# Side-chain changes in a minibinder against a Rhizobacter TrmB-domain protein

A tyrosine on a loop is the landmark of this binding site. Nearby, helices present hydrophobic side chains mixed with charged and polar ones. The target is the transcription regulator TrmB N-terminal domain-containing protein from Rhizobacter sp. Root404, and the binder is a 72-residue helical miniprotein.

Target sequence (possibly one domain of the protein): MAALPMHEPLSDDLRRFILTSVPSVPYLEAILQFHAPPRAPRSAASLAAVLYIGESAAQALITALAVAGIVRKLPHDAEDRHEYAPADPAMAAMIDRLVRAYTSDLVGVTRLIHDATQRSAQRFSDAFKFGKGS

Starting binder: SKKKIIKLFRVFRVSAYFENENIIEILKNIAKEDDEDDEDAEEVVELLIKLVEEGNDDYEELFDLVDELLSQ

Backbone model:
């Protein structure tokens, strides 16, 4: 029987990419929707429907992905659609690795993002408390 | 089925992040998809509803359950 990889630990550079460049699970899920074959262009409405979120939330995700250079707005498109179009090959390669890691270890990648979100909230609270003290 | 469990988990994490008021209805509708009897999916849905109703962002029990169900 061919040995399939078990849950491998995330490589250090992929883990760092997730922690620095993937701010939330909805952001990750939006990447996956644009990345999925056939790489179909998506509007805020179609993304909202697939992710079960409101259109304004979906538009915010699309805007963030466009700013990050992961999706590109279609020119002259009546539906204001975007498509998967990473700005450089290093980004494209890292996202391919992210998609594979998420597919093979859904819970582990989710836990990583969830724990990082809670740590950021705690650091913000601590910073606010110290900044407020005289 | 694993497919339904994955969908429930992914939708929950996205919908909970945005505090979607309809999250429980959405999760129940997903559990009914394909007219399957799916005891594992129902177990996941029960836990998800509990987390929503309690306002509990400690997801370790959920992570363990989904990991267990996907490893079968």
């Amino acid at each position: 029987m061919a040995a399939l990889p078990m849950h491998e630990p995330l490589s250090d550079d992929l883990r760092r990419f997730i922690l620095t460049s993937v701010p939330s699970v909805p952001y990750l899920e939006a990447i996956l929707q644009f990345h999925a074959p056939p790489r179909a262009p998506r509007s805020a409405a179609s993304l909202a429907a697939v992710l079960y979120i409101g259109e304004s939330a979906a538009q915010a995700l699309i805007t963030a992905l466009a700013v990050a250079g992961i999706v590109r707005k279609l020119p002259h498109d009546a539906e204001d659609r975007h498509e998967y179009a990473p700005a450089d090959p290093a980004m494209a390669a890292m996202i391919d690795r992210l998609v594979r890691a998420y597919t093979s270890d859904l819970v582990g990648v989710t836990r990583l993002i969830h724990d990082a979100t809670q740590r950021s909230a705690q650091r913000f609270s601590d910073a606010f408390k110290f900044g407020k003290g005289s | 089925s694993k497919k339904k469990i994955i969908k429930l988990f992914r939708v929950f994490r996205v919908s909970a992040y945005f505090e979607n008021e309809n999250i429980i209805e959405i999760l129940k509708n997903i559990a009914k998809e394909d007219d399957e009897d799916d005891e594992d999916a129902e177990e996941v849905v029960e836990l998800l509803i509990k987390l929503v109703e309690e306002g509990n962002d400690d997801y370790e029990e959920l992570f363990d359950l989904v990991d267990e169900l996907l490893s079968q």

All structures and effects here come from computation, and none from experiment. Each step modifies the working design, meaning the best one so far, and is compared with it.

That tyrosine is the target's Y52, and the binder's first two helices meet it. Helix 1 also reaches the target's P26, E29 and L106, while helix 4 and the preceding loop face the target's helix from V107 to Q118.

## Step 1: Y17->S, I30->L, Y59->F, F63->I

The binder's Y17 rests on the target's S24 and P26, I30 on Y52, and Y59 on H114. Its F63 spans the target's V107, T110, R111 and H114.

Predicted binding is much weaker, and the pose shifts. S17 keeps only P26, L30 grazes Y52, and I63 retains just V107 and R111. F59 gains T110 and R111, but the binder's D57 loses its backbone hydrogen bond to H114. Shrinking two aromatic side chains may cost too much packing, though no change is isolated.

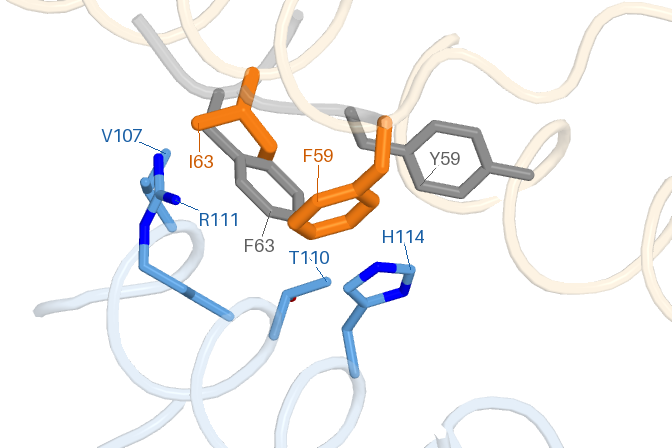
F63->I and Y59->F near target V107, T110, R111 and H114, with old side chains gray, new ones orange and target residues blue. In every panel, a dashed line is a polar contact in that particular model; the text goes by what most predictions agree on, which may be fewer bonds.

## Step 2: V11->T, Y17->H

In helix 1, the binder's V11 touches the target's Y52, and Y17 covers S24 and P26.

The pair gives a predicted gain and is carried forward. T11 still meets Y52 and H17 still meets P26, while the S24 contact and the binder's K7 packing on Y52 fade. Threonine preserves valine's branched shape and histidine preserves a flat ring, which may be why they fit, but the contacts do not explain an improvement.

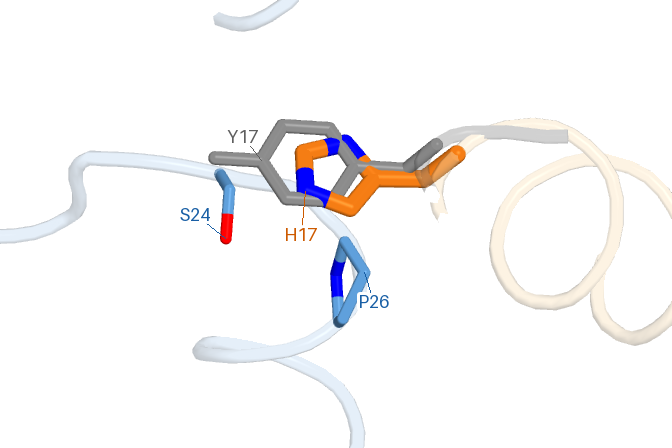
Y17->H beside the target's S24 and P26.

## Step 3: R10->Y, V14->I, Y59->T, E60->G

The binder's R10 forms a salt bridge with the target's E29 and leans on L106, while V14 sits against P26 and E29. Binder Y59 touches H114, and E60 pairs with R111, close to the like-charged D115.

This variant is predicted to bind far worse, with no reliable placement on the target. Removing salt bridges at both ends of the interface is a plausible cause, and glycine may also loosen helix 4.

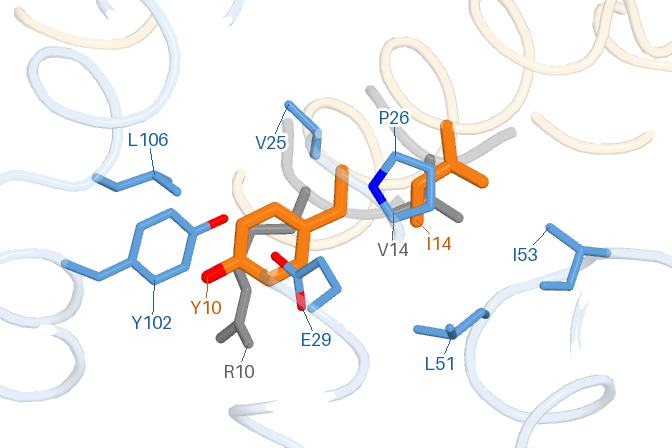
V14->I and R10->Y among target residues including P26, E29, Y102 and L106.

## Step 4: K32->Y, E39->L, E46->D, D57->T

The binder's K32, E39 and E46 make no lasting target contact. Its loop residue D57 hydrogen-bonds through its backbone to the target's H114 and Q118, with a further bond to Q118.

Predicted binding is stronger, so all four changes join the working design. T57 keeps the same bonds, and the other three stay off the interface. Dropping a negative charge near the target's D115 might help, as might effects on the binder's fold, but the contacts cannot tell us.

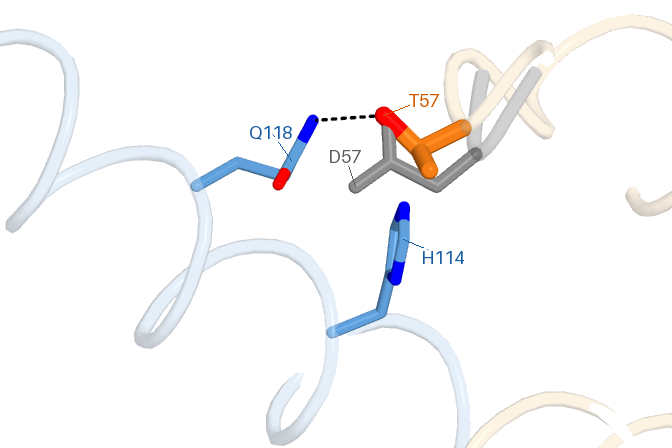
D57->T with the target's H114 and Q118.

## Step 5: L8->I, E68->K

Neither the binder's L8, in helix 1, nor its E68, in helix 4, steadily touches the target.

The result is a predicted loss. The replacements make no steady contact either, so any cause is probably indirect: isoleucine suits a helix less well than leucine, and lysine reverses a charge.

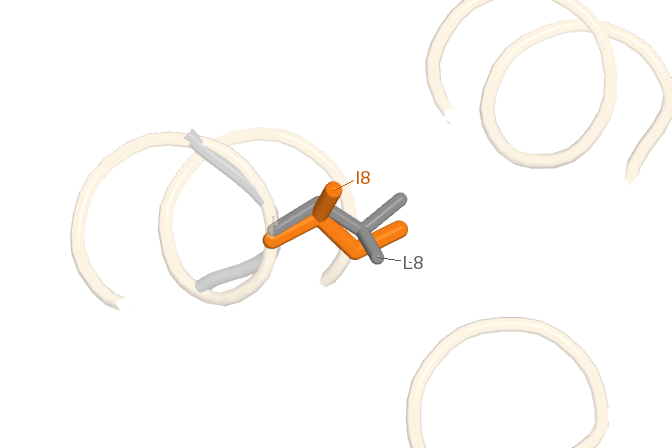
L8->I, with no target residue close enough to draw.

## Step 6: S15->Q, I26->L, F63->M, D64->Q

The binder's S15 brushes the target's Y52, and I26 packs against it. In helix 4, F63 covers the target's patch from V107 to H114, and D64 forms a salt bridge with R111.

Together these are predicted to bind worse. Q15 adds packing on Y52 and hydrogen bonds to the backbone of L51 and Y52, and L26 keeps its contact. However, M63 misses T110 and H114, Q64 loses the salt bridge, and the binder's F9 leaves V107. The losses along this target helix appear to outweigh the new bonds.

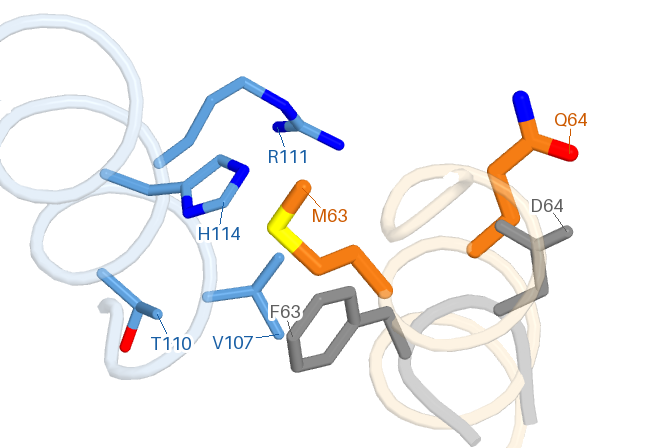
F63->M and D64->Q facing target V107, T110, R111 and H114.

## Step 7: F18->L, T57->Q

The binder's F18 lies against the target's P26, I53 and A57. The binder's T57 hydrogen-bonds to H114 and Q118.

A large predicted loss follows. L18 no longer reaches the target's A57, and Q57 keeps only the backbone bond to H114. Leucine may underfill the hydrophobic patch, but the lost Q118 bonds could matter as well.

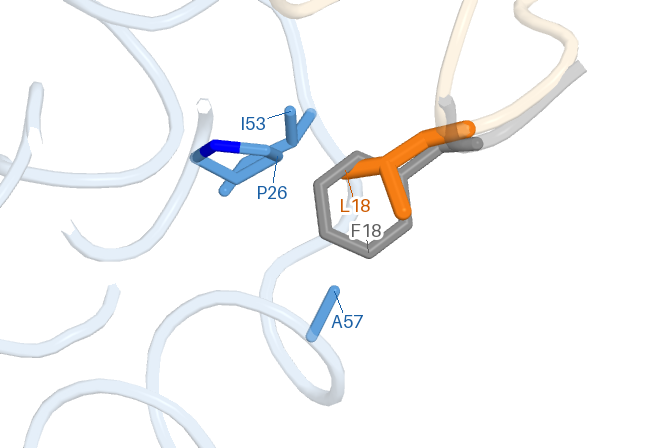
F18->L against the target's P26, I53 and A57.

## Step 8: I6->L, I26->L, Y59->R, D64->I

The binder's I6, I26 and Y59 pack on the target's L106, Y52 and H114 respectively, and its D64 pairs with R111.

Predicted binding is far weaker, and no dependable pose emerges. One possible reason is electrostatic: the target's R111 loses an acidic partner just as another arginine arrives nearby.

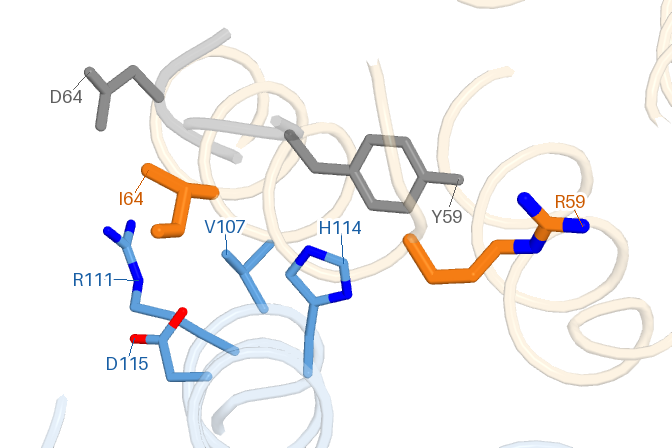
D64->I and Y59->R near target V107, R111, H114 and D115, with the variant overlaid on the earlier pose.

## Step 9: K7->E, D64->N

The binder's K7 only skims the target's Y52 by now, while D64 holds its salt bridge to R111.

This pair is predicted to bind much worse, and its position on the target is uncertain. Asparagine has aspartate's shape without the charge that attracts R111. E7 could also be repelled by the target's E29, so either change may be responsible.

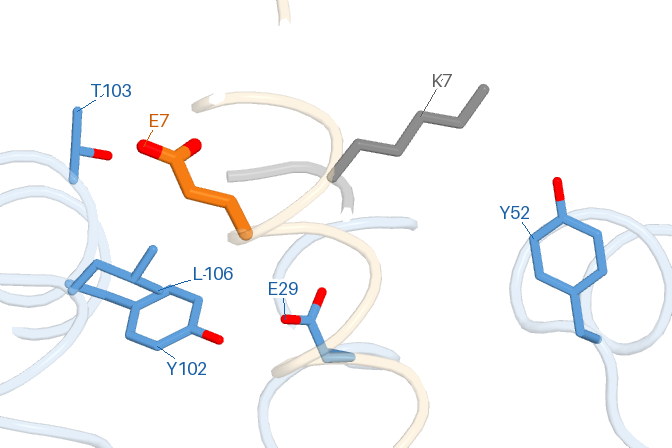
K7->E near target E29, Y52, Y102 and L106, with the variant overlaid on the earlier pose.

## Step 10: F9->W, E60->I

The binder's F9 nestles against the target's L106, V107 and T110. Its E60 forms a salt bridge with R111.

The predicted loss is large, leaving no trustworthy pose. Tryptophan may be too bulky for the space that phenylalanine occupies, and isoleucine cannot replace the charge pairing.

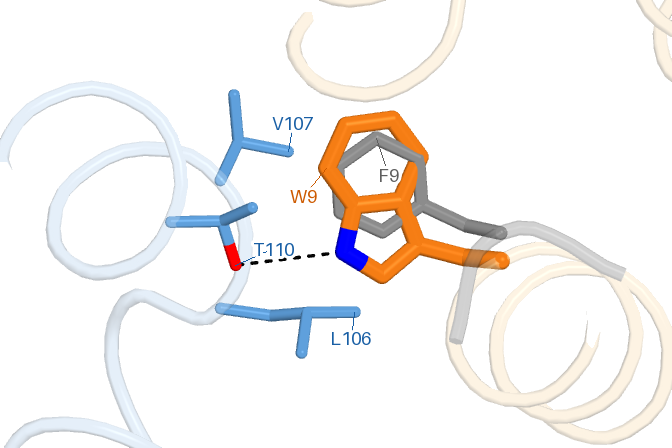
F9->W with the target's L106, V107 and T110.

## Step 11: R13->M, K28->Q

In the working design, the binder's R13 packs on the target's V25 and T110 without a salt bridge. K28, in helix 2, has no steady target contact.

This variant is predicted to bind better and becomes the working design. M13 keeps V25 and T110 and adds packing on H114, while Q28 stays off the interface. Methionine plausibly provides the long, flexible chain this spot needs without an unpaired charge, although Q28 may contribute too.

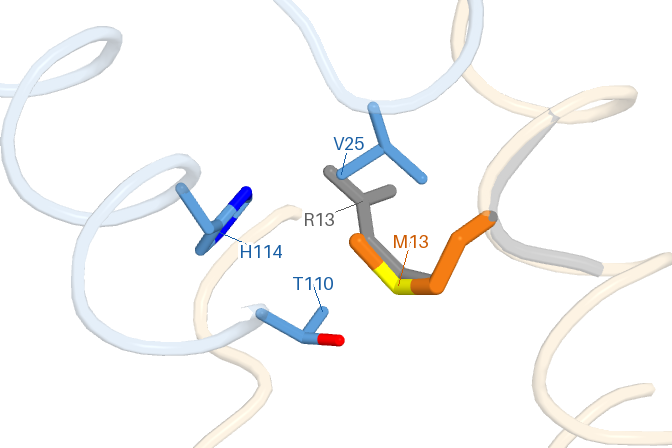
R13->M among the target's V25, T110 and H114.

## Step 12: I26->V, E60->V, F63->Y, D67->T

The binder's I26 touches the target's Y52, E60 pairs with R111, and F63 spans V107 to H114. Binder D67 rests on V107, near the target's like-charged D105.

Predicted binding is weaker. V26 still meets Y52, but V60 and T67 hardly reach R111 and V107, and Y63 loses T110 and H114. The binder's R10 gains Y102, while M13 leaves V25 and T57 loses its bonds to H114 and Q118. Removing like-charge neighbors apparently does not make up for a looser fit.

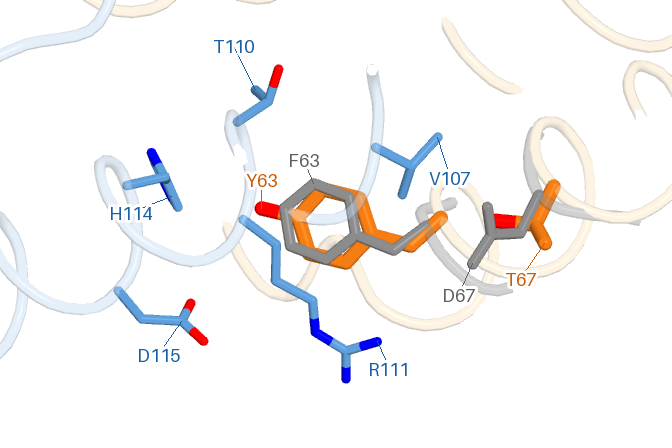
F63->Y and D67->T near target V107, T110, R111, H114 and D115.

## Step 13: R10->F, F18->L

The binder's R10 bridges to the target's E29 and packs on L106. Its F18 covers the target's P26, I53 and A57.

The design is predicted to bind far worse. F10 settles on L106, V107 and T110, away from E29, and L18 leaves the patch and just grazes Y52. The binder's H17 also loses P26, and F63 loses T110. This suggests that helix 1 loses its alignment without the salt bridge and the ring at 18.

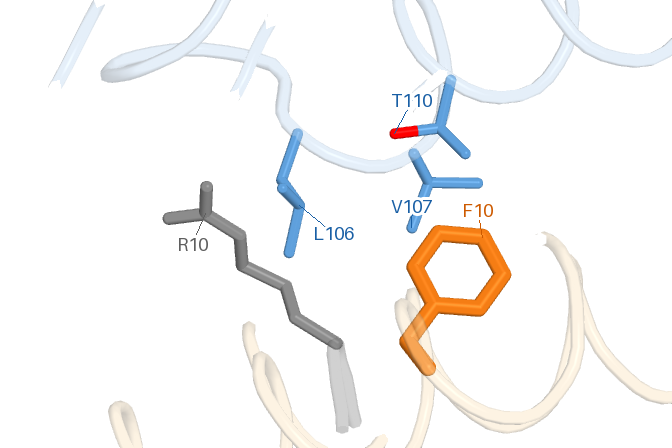
R10->F with target L106, V107 and T110, the old binder overlaid on the new pose.

## Step 14: M13->E, E60->Q, F63->K, D64->E

The binder's M13 packs on the target's V25, T110 and H114. Its E60 and D64 both pair with R111, and F63 covers the neighboring patch.

These changes bring a large predicted loss. E13 keeps V25 and T110, and both it and Y59 hydrogen-bond to H114, but T57 loses its bonds to H114 and Q118. Neither Q60 nor E64 holds a steady contact, and K63 packs only on V107 while sitting near R111. That arginine now faces a positive charge in place of its acidic partners, a likely penalty.

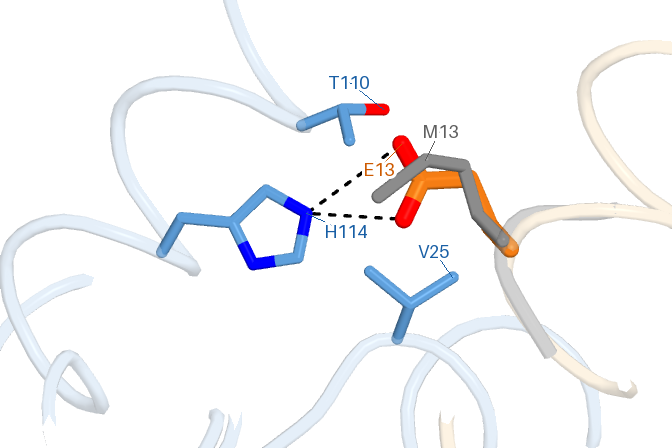
M13->E with target V25, T110 and H114, the old binder overlaid on the new pose.

## Step 15: I26->A, T57->A

The binder's I26 packs on the target's Y52. Its T57 bonds to H114 through the backbone and also to Q118.

With both alanines, predicted binding is weaker. The binder's A26 falls short of Y52, its A57 keeps only the H114 bond, and its R10 stops packing on E29. The backbone bond survives trimming, but the Y52 and Q118 contacts seem to need the side chains.

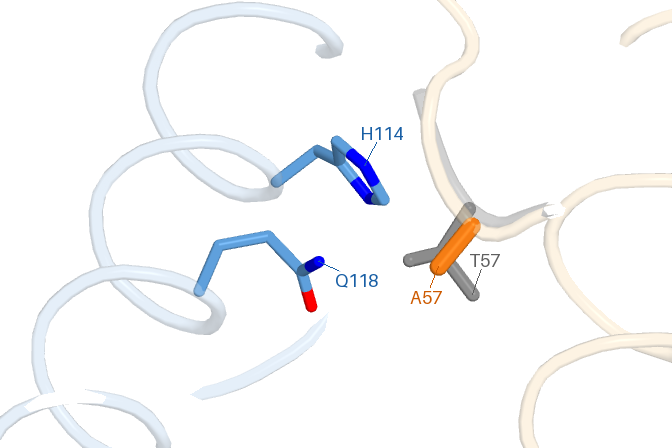
T57->A beside the target's H114 and Q118.

## Step 16: M13->A, S15->D, F18->L, F63->W

The binder's M13 meets the target's V25, T110 and H114, and S15 lightly touches Y52. F18 and F63 cover their patches around the target's P26 and V107.

Predicted binding is much weaker, with no convincing pose. Shrinking positions 13 and 18 probably removes packing, while W63 may crowd its patch and D15 adds a charge near the Y52 loop.

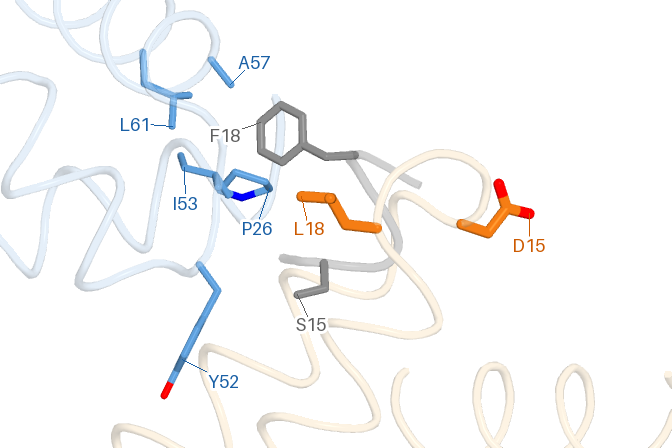
F18->L and S15->D near target P26, Y52, I53, A57 and L61, with the variant overlaid on the earlier pose.

## The resulting design

The best design overall comes from step 11 and carries V11->T, R13->M, Y17->H, K28->Q, K32->Y, E39->L, E46->D and D57->T. It is predicted to bind far better than the start, with a confidently modelled interface.

Final binder: SKKKIIKLFRTFMVSAHFENENIIEILQNIAYEDDEDDLDAEEVVDLLIKLVEEGNTDYEELFDLVDELLSQ

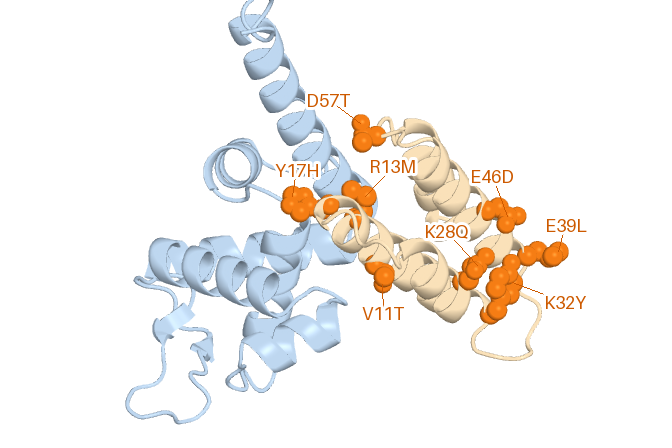
The final complex, with the target pale blue, the binder pale orange and side chains that differ from the start as orange spheres.

## What this target wants

The predictions favor a hydrophobic center held by binder F9 on the target's L106, V107 and T110, F18 on P26, I53 and A57, and F63 on V107, T110, R111 and H114. Every variant replacing one of these phenylalanines gives a predicted loss. Methionine suits binder position 13, against V25, T110 and H114.

They also favor matched charges: binder R10 for the target's E29, and binder E60 and D64 for R111. A short polar residue at binder position 57 keeps the bond to Q118. Binder T11 and I26 pack on Y52, with N20 bonding to its backbone, and histidine at 17 is enough to meet P26.

The predictions argue against resizing the phenylalanines, removing those salt bridges, placing positive charge near R111, or trimming binder positions 26 and 57 to alanine. Since every step combines changes, these are recurring patterns and not isolated effects of single residues.